# Side-chain chemistry of a minibinder against a Phyllobacteriaceae acetyltransferase

A site built from loops, strand edges and helix faces posed a mixed chemical problem. Its nonpolar side chains offered surface to bury, but its backbone groups and charged residues would need new partners wherever a binder displaced water. This site belonged to an acetyltransferase from Phyllobacteriaceae, annotated as a ribosomal protein N-acetylase, and the binder was a 64-residue miniprotein.

Target sequence: MTDETVLETPRLLLRTWRDTDLDDLVWLHSQVQASRYLSITGQPWTRDEAAGRMRGWAEEYRLHGITKLKLQRREDARFVGRAGFSMFAATGQFELGYAIAPQFWGNGYATEIAAALANFFFDRRIGDHFIAFAHVDNATSLNVLEKIGMRFQHTGPMNGLEAHVYTMRSTDPRKR

Starting binder sequence: MSEENKKLLYERIFKSIKKYIPSLSEEEIRKAAKEMLELYEKNGGFAYAVDHNGKEHQFYWSEQ

The predicted pose of the binder on its target:
Amino acid sequence: MTDETVLETPRLLLRTWRDTDLDDLVWLHSQVQASRYLSITGQPWTRDEAAGRMRGWAEEYRLHGITKLKLQRREDARFVGRAGFSMFAATGQFELGYAIAPQFWGNGYATEIAAALANFFFDRRIGDHFIAFAHVDNATSLNVLEKIGMRFQHTGPMNGLEAHVYTMRSTDPRKR
Amino acid sequence: MSEENKKLLYERIFKSIKKYIPSLSEEEIRKAAKEMLELYEKNGGFAYAVDHNGKEHQFYWSEQ
Repeated sequence: MTDETVLETPRLLLRTWRDTDLDDLVWLHSQVQASRYLSITGQPWTRDEAAGRMRGWAEEYRLHGITKLKLQRREDARFVGRAGFSMFAATGQFELGYAIAPQFWGNGYATEIAAALANFFFDRRIGDHFIAFAHVDNATSLNVLEKIGMRFQHTGPMNGLEAHVYTMRSTDPRKR
Repeated sequence: MSEENKKLLYERIFKSIKKYIPSLSEEEIRKAAKEMLELYEKNGGFAYAVDHNGKEHQFYWSEQ
């Protein structure tokens, strides 16, 4: 994967992964929020699983011009989390996802990057819609998806947990 | 996928089916969960719909 900044916001940089980022990704996906809601098994990612995900994301970036990418704070380059789009194999749709490191919660970073990603997705004509999930026990994630203008579709099990499914279409209004 | 993770995923699928289609026997659930695990390993994910209490439920299994 080319080392580059893919998207900028006032406070955040979305950047391609480097091999030296693996420890941060493993650490992020060992946090209880990430393992509970983002792991197919409900367990922390192993180092091999995290490395495999980085390789898969590199391939998606090559194919689509976007993937799940490293999120950094602009002012100090600190690792904030990861965010982006990937192909959701279950439906063949692009899926918006983000995970913010706990020490950065409460700053509006998830909403900031999610809104910018929605604009990037349609401005670059990556697709005509995308989906996102918010688990019913995760009120913060629900709030983010609604704030950026995604529309609720239905509720159902996702990876064994109840989740609300949201969509956004190219014709939907969004904050620029 | 490791054998430990296959077992964990199988059990999560089994519990989900049991919760949403409680009319199935345990044997039927085991067969369905095995088939769904095989689909996940082959395709990286899957979705399907089942009628439960007069409502269609979409089941999604995929990495995010």

Every structure and outcome described here was computed, and none was confirmed by experiment.

In the starting model, the binder's first helix lay against target Ile40 and Thr41, its second strand paired with the backbone at target Pro157 and Asn159, and its C-terminal tail reached target Arg53, Arg82 and Glu95. Each mutant was made from, and compared with, the best design so far, called the baseline. All substitutions were in the binder.

## 1. Positions 9 and 62

The first mutant combined Leu9 to His with Ser62 to Phe. Leu9, in the first helix, had packed against target Ile40. Ser62, in the tail, had touched target Phe88 and made a backbone hydrogen bond to target Asn159.

The mutant was predicted to bind far worse, and no reliable pose emerged. Histidine may have been too polar for the isoleucine contact, or phenylalanine too bulky for the serine's place.

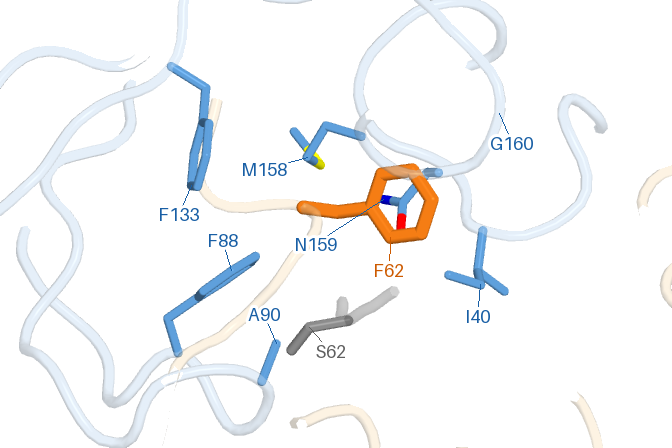
Ser62 to Phe, overlaid on the baseline pose near target Phe88 and Asn159, with the old side chain gray, the new one orange and target residues blue. Here and below, any dashes link polar atoms that lie close in one sampled model; the text counts only contacts that most of the models share.

## 2. Positions 60 and 61

Tyr60 to Ile and Trp61 to Ser altered the second strand. Tyr60 had packed against target Phe88, Thr91, Phe133 and Met158, hydrogen-bonded to His154, and paired its backbone with Pro157 and Asn159. Trp61 had covered target Asn159 and Gly160.

This was a far poorer predicted binder, with no dependable placement. Removing both aromatic side chains probably sacrificed much of the buried surface.

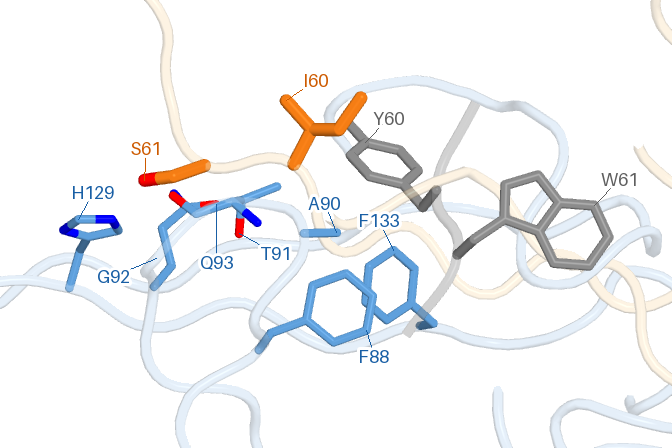
Tyr60 to Ile and Trp61 to Ser, overlaid on the baseline pose near target Phe88, Thr91 and Phe133.

## 3. Positions 5 and 60

Asn5 to His was paired with Tyr60 to Gly. Asn5, early in the first helix, had touched target Thr41 and hydrogen-bonded to Glu49, while Tyr60 had sat among the target's nonpolar side chains.

The mutant badly underperformed in silico and could not be placed with confidence. Glycine offers no side-chain packing and tends to destabilize strands, making it the likelier cause, although the histidine may have contributed.

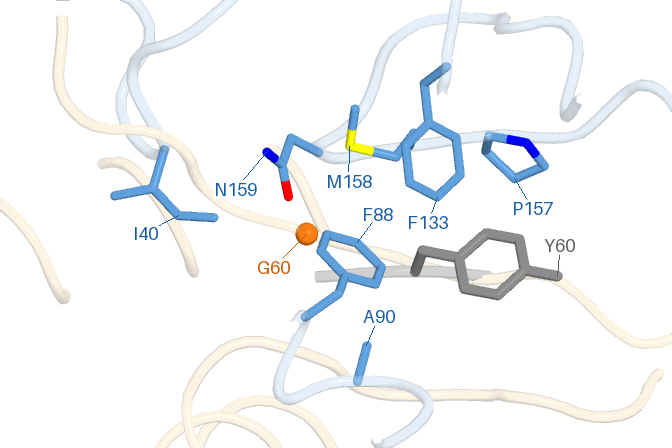
Tyr60 to Gly, overlaid on the baseline pose near target Phe88, Phe133 and Met158.

## 4. Positions 8 and 12

Leu8 to Phe and Arg12 to Ala lay one helical turn apart. Both original residues had touched target Thr41, and Arg12 had also hydrogen-bonded to the backbone of target Ile40 and Asn159.

The pair was predicted to bind much worse, leaving the pose uncertain. Alanine could not have bridged two target loops as arginine had, though the larger residue at position 8 was also a suspect.

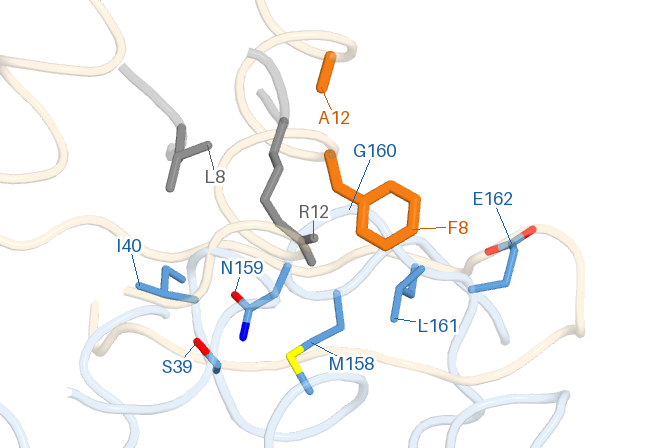
Arg12 to Ala and Leu8 to Phe, overlaid on the baseline pose near target Ile40 and Asn159.

## 5. Positions 12 and 20

Arg12 to Tyr replaced the same bridging residue and was accompanied by Tyr20 to Phe. Tyr20, further along the helix, had packed against target Pro157 and hydrogen-bonded to Glu162.

A far poorer predicted binder resulted, without a credible pose. Tyrosine lacks arginine's several hydrogen-bond donors, and phenylalanine lacks the hydroxyl, so either loss could have mattered.

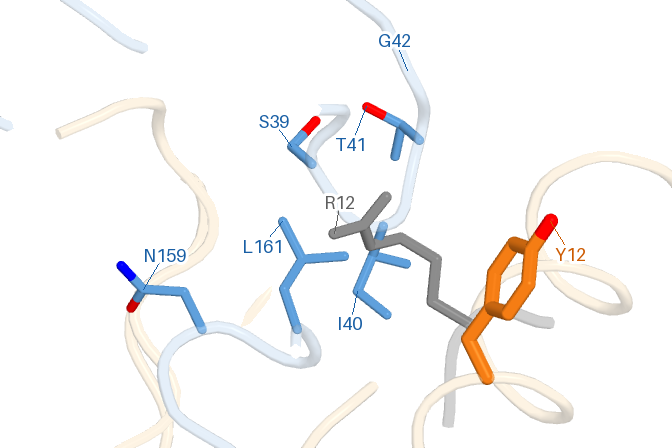
Arg12 to Tyr beside target Ile40, Thr41 and Asn159.

## 6. Positions 5 and 8

This mutant carried Asn5 to Tyr and Leu8 to Ser. Both original residues had rested on target Thr41, with Asn5 also bonding to target Glu49.

It underperformed by a wide margin in silico and had no trustworthy pose. Enlarging one residue while shrinking its neighbor may have spoiled the helix's fit against the loop.

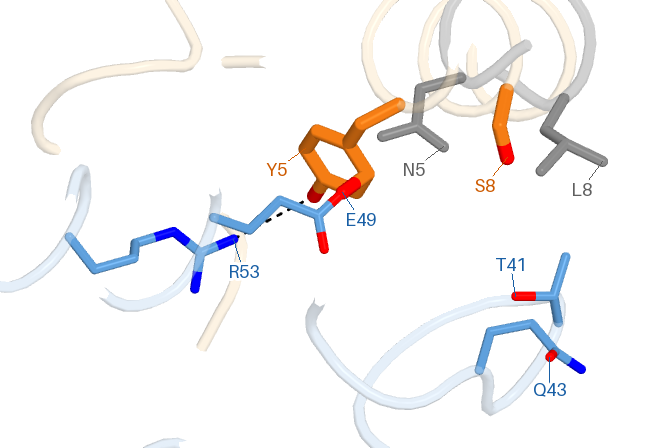
Asn5 to Tyr and Leu8 to Ser near target Thr41 and Glu49.

## 7. Position 47

Ala47 to Ser added a hydroxyl in the first strand, where alanine had packed against target Ala90.

The mutant was predicted to bind better and became the baseline. Ser47 only grazed target Ala90, and Tyr60 lost both its packing against target Phe133 and its hydrogen bond to His154. These contact changes did not explain the gain.

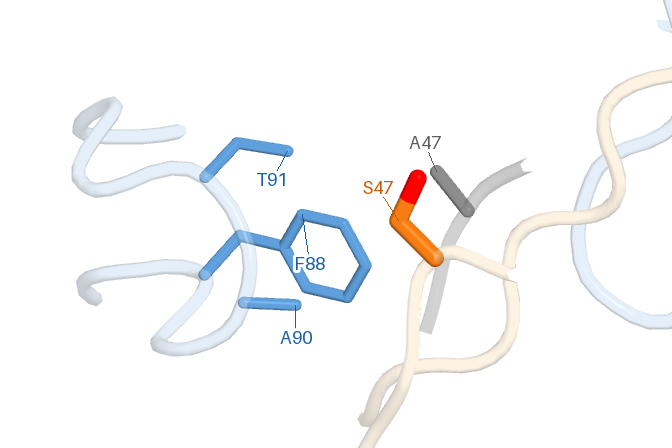
Ala47 to Ser near target Phe88, Ala90 and Thr91.

## 8. Positions 58 and 63

Gln58 to Arg was combined with Glu63 to Ser. Gln58, in the second strand, had only brushed target Pro157, whereas Glu63, in the tail, had formed a salt bridge with target Arg53.

The mutant was a much poorer predicted binder and gave no reliable pose. It lost the salt bridge's acid and added a positive charge, but the contacts did not establish why this combination fared so badly.

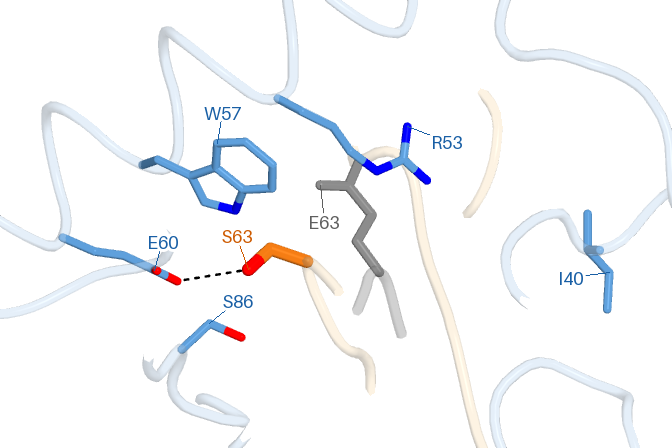
Glu63 to Ser near target Ile40, Arg53 and Trp57.

## 9. Positions 20 and 58

Tyr20 to Gln and Gln58 to Leu changed two neighbors of target Pro157. Tyr20 had packed against it and bonded to target Glu162, while Gln58 had made only slight contact.

Predicted binding was far worse, and the pose was unresolved. Aromatic rings stack well on proline, so losing the ring was a plausible cause, though the leucine was not tested alone.

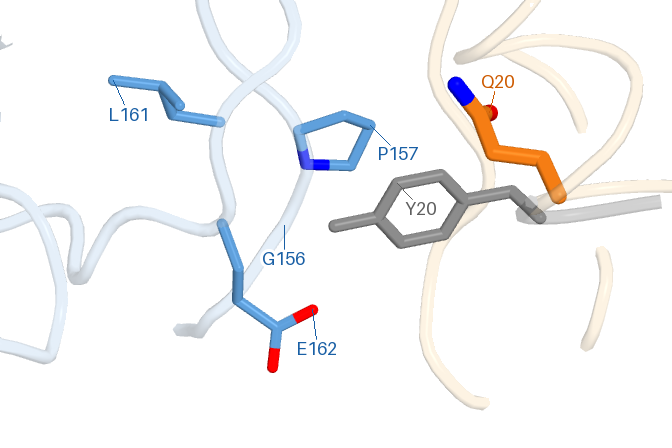
Tyr20 to Gln, overlaid on the baseline pose near target Pro157 and Glu162.

## 10. Position 8

Leu8 to Asp placed a charge where leucine had packed against target Thr41.

The mutant underperformed in silico. Asp8 still touched the threonine, and Gln64 gained a hydrogen bond to the backbone of target Phe133. Partly burying a carboxylate, or using a weaker helix former than leucine, may have outweighed that bond.

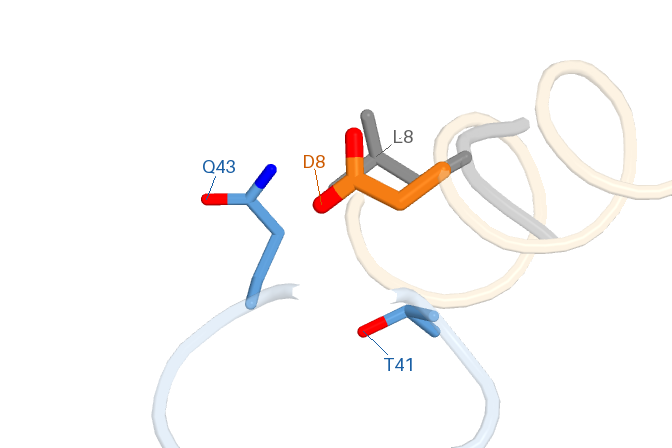
Leu8 to Asp near target Thr41 and Gln43.

## 11. Positions 63 and 64

Glu63 to Ser and Gln64 to Gly shortened the last two side chains. Glu63 had paired with target Arg53. Gln64 had packed against target Leu38 and Glu95, bonding to Glu95 and, through its backbone, to Arg82.

This mutant outperformed the baseline in silico and replaced it. Ser63 packed against target Trp45 and hydrogen-bonded to Arg53, both new residues made backbone bonds to target Arg82, and Gly64 made another to Lys68. Smaller residues probably let the tail settle against these basic groups. The salt bridge was evidently dispensable here, although the same serine had appeared in mutant 8.

Elsewhere, Tyr60 now packed against target Ile131 and Phe133, and Arg12 shifted a hydrogen bond from the backbone of target Thr41 to that of Ile40. Leu8 left target Thr41, and Tyr20 lost its bond to target Glu162.

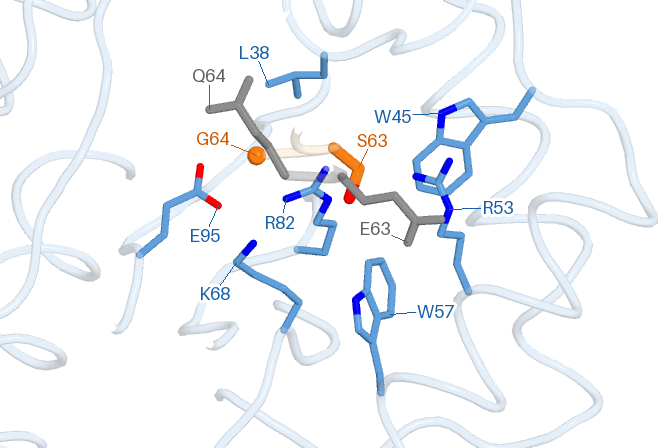
Gln64 to Gly and Glu63 to Ser among target Trp45, Arg53, Lys68 and Arg82.

## 12. Positions 60 and 64

Tyr60 to Val was paired with Gly64 to His. Tyr60 had packed against target Phe88, Ile131, Phe133 and Met158, and the Gly64 backbone had bonded to target Lys68 and Arg82.

The mutant was predicted to bind far worse and lacked a convincing pose. Valine suits strands but probably could not fill the ring's space, as with isoleucine and glycine earlier. Histidine may also have crowded the terminus.

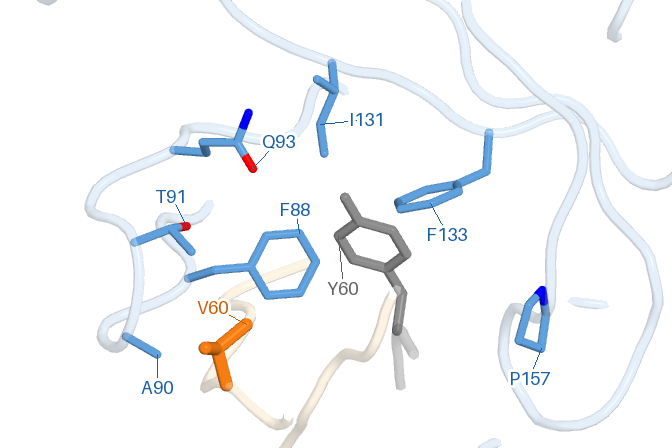
Tyr60 to Val, overlaid on the baseline pose near target Phe88, Ile131 and Phe133.

## 13. Position 59

Phe59 to Gln changed a second-strand residue that had packed against target Pro157.

This single substitution gave a far poorer predicted binder with no dependable pose. The ring may have been needed to cover the proline, to support the binder's own fold, or both.

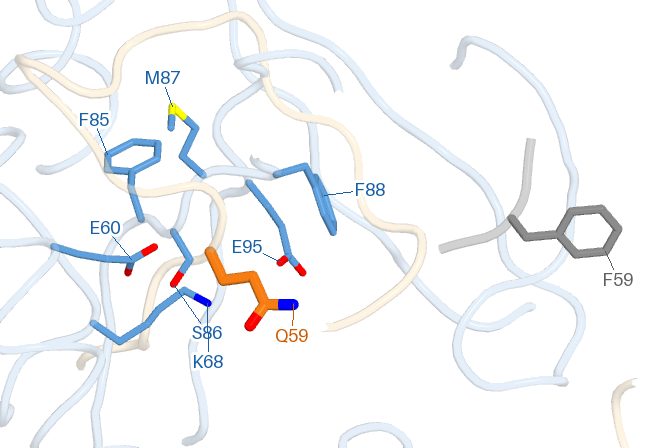
Phe59 to Gln, overlaid on the baseline pose, with target Phe85, Phe88 and Glu95 drawn.

## 14. Positions 20 and 45

Tyr20 to Phe was combined with Gly45 to Ser. Tyr20 had packed against target Gly156 and Pro157, and Gly45, in a loop, had grazed target Ile40.

The mutant was a better predicted binder, and both substitutions were retained. Phe20 kept the ring contacts and added packing against target Glu162, while Ser45 remained marginal. The hydroxyl, having lost its target partner, was apparently expendable, but the gain could not be assigned to either substitution. The result also pointed to position 12 as the likelier problem in mutant 5.

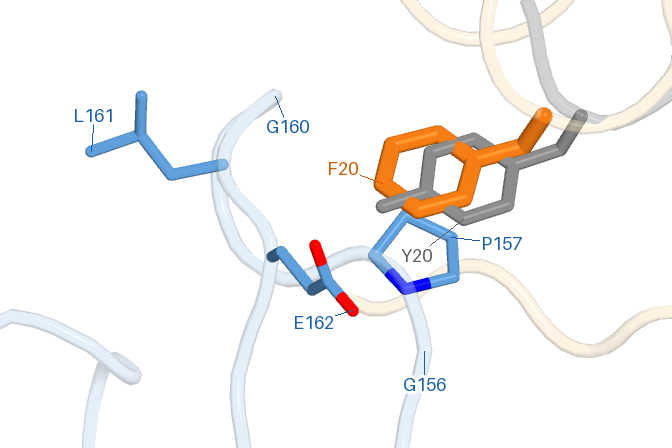
Tyr20 to Phe near target Gly156, Pro157 and Glu162.

## 15. Positions 51 and 58

Asp51 to Glu accompanied Gln58 to Arg. Asp51, in the first strand, had made no lasting target contact, and Gln58 had brushed target Pro157.

Predicted binding was essentially unchanged, so the baseline was kept. Glu51 still had no stable target partner, and Arg58 only skimmed target Thr91 and Pro157. Both probably remained too peripheral to matter.

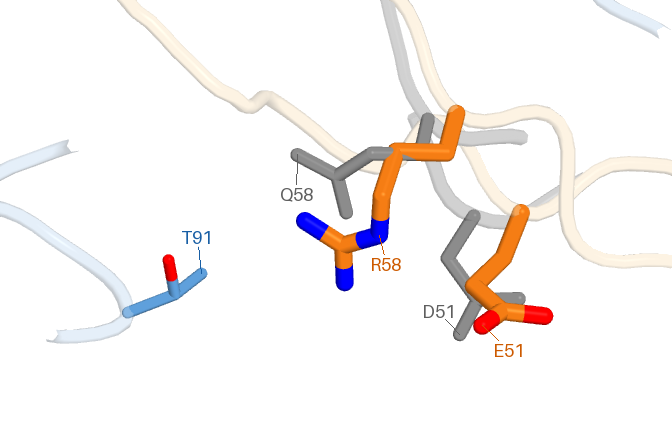
Gln58 to Arg and Asp51 to Glu, shown with target Thr91.

## 16. Positions 47 and 63

Ser47 to Phe and Ser63 to Trp introduced two aromatic side chains. Ser47 had by now packed against target Phe88, while Ser63 had touched target Trp45 and made a backbone bond to Arg82.

The mutant greatly underperformed in silico. Phe47 made no persistent target contact, whereas Trp63 kept the backbone bond and packed against target Ile40, Trp45, Glu49 and Arg53. More contact at position 63 thus did not ensure a better design, and bulk at either position may have disturbed the fit.

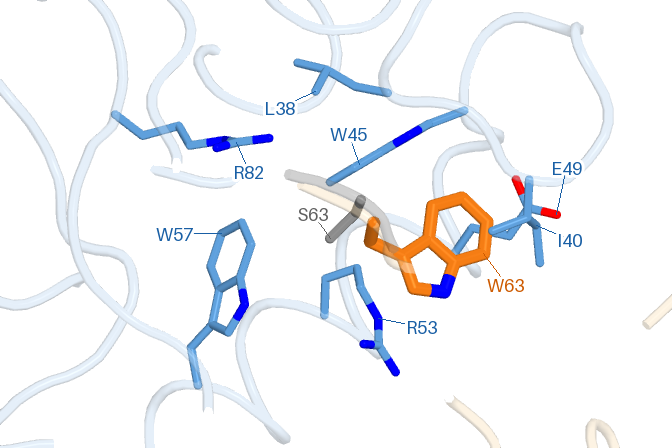
Ser63 to Trp among target Ile40, Trp45, Glu49 and Arg53.

## 17. Positions 43 and 58

Asn43 to Glu was paired with Gln58 to Arg. Asn43, in the second helix, had no consistent target contact, and Gln58 had barely reached target Pro157.

The mutant was predicted to bind better and became the baseline. Glu43 grazed target Ala89, Arg58 packed against target Thr91, and binder Ser45 gained a hydrogen bond to target Arg53. Since Arg58 had brought no gain in mutant 15, the benefit probably came from Glu43 or from the combination.

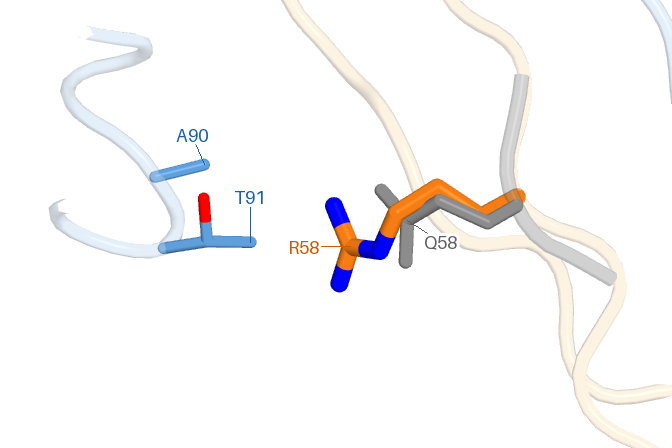
Gln58 to Arg near target Ala90 and Thr91.

## 18. Position 12

Arg12 to Ser shortened the residue that had bonded to the backbone of target Ile40 and Asn159 and packed against Thr41 and Gly42.

The mutant was predicted to bind far worse. Ser12 bonded only to the backbone of target Thr41. New contacts from Leu8, Ser45 and Tyr60 did not compensate, and the binder also lost contacts with target Arg53, Thr91 and Ile131. As the alanine and tyrosine mutants had suggested, spanning both loops seemed to require arginine's reach and multiple donors.

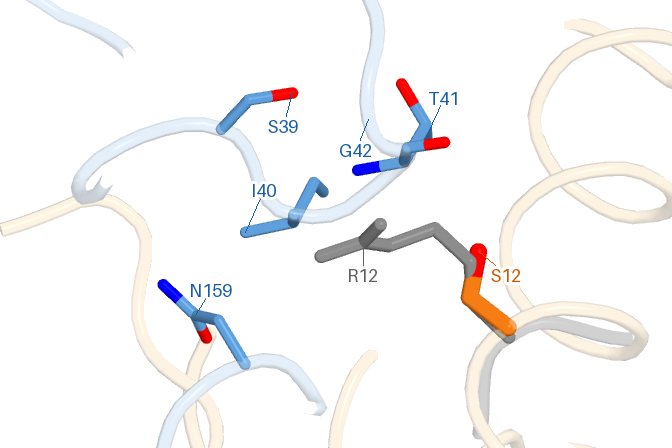
Arg12 to Ser near target Ile40, Thr41 and Asn159.

## What the predictions favored

The best design was mutant 17, a far better predicted binder than the start, with a confidently modelled interface. It carried Tyr20 to Phe, Asn43 to Glu, Gly45 to Ser, Ala47 to Ser, Gln58 to Arg, Glu63 to Ser and Gln64 to Gly.

Final binder sequence: MSEENKKLLYERIFKSIKKFIPSLSEEEIRKAAKEMLELYEKEGSFSYAVDHNGKEHRFYWSSG

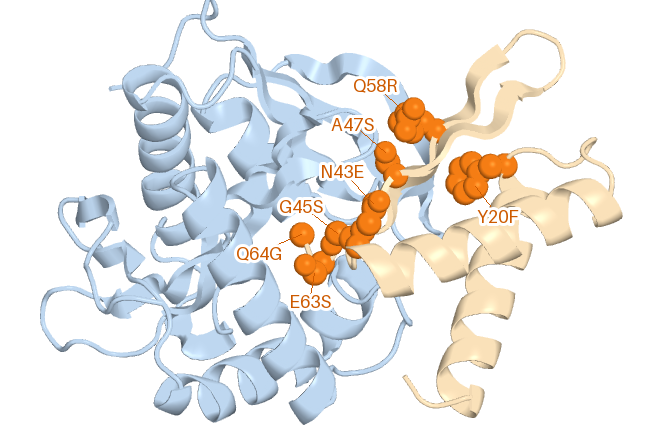
The final complex, with the target pale blue, the binder pale orange and the side chains that differ from the start as orange spheres.

The predictions favored a long hydrogen-bond donor at binder position 12, joining the target backbone at Ile40 and Asn159, and aromatic rings at 20 and 59 against target Pro157. They also favored keeping Tyr60 among target Phe88, Ile131, Phe133 and Met158, with its backbone paired to the target and Trp61 beside it. Single substitutions supported Arg12 and Phe59, while the evidence for the other rings came from double mutants.

Around these anchors, the better models kept nonpolar residues at binder positions 8 and 9, near target Thr41 and Ile40. They had serine at 47 and a small, flexible Ser62–Ser63–Gly64 tail whose backbone could bond to target Asn159, Arg82 and Lys68. The predictions argued against replacing Arg12, removing the strand's aromatic rings, putting an acid at position 8, or adding bulk at position 47 or in the tail.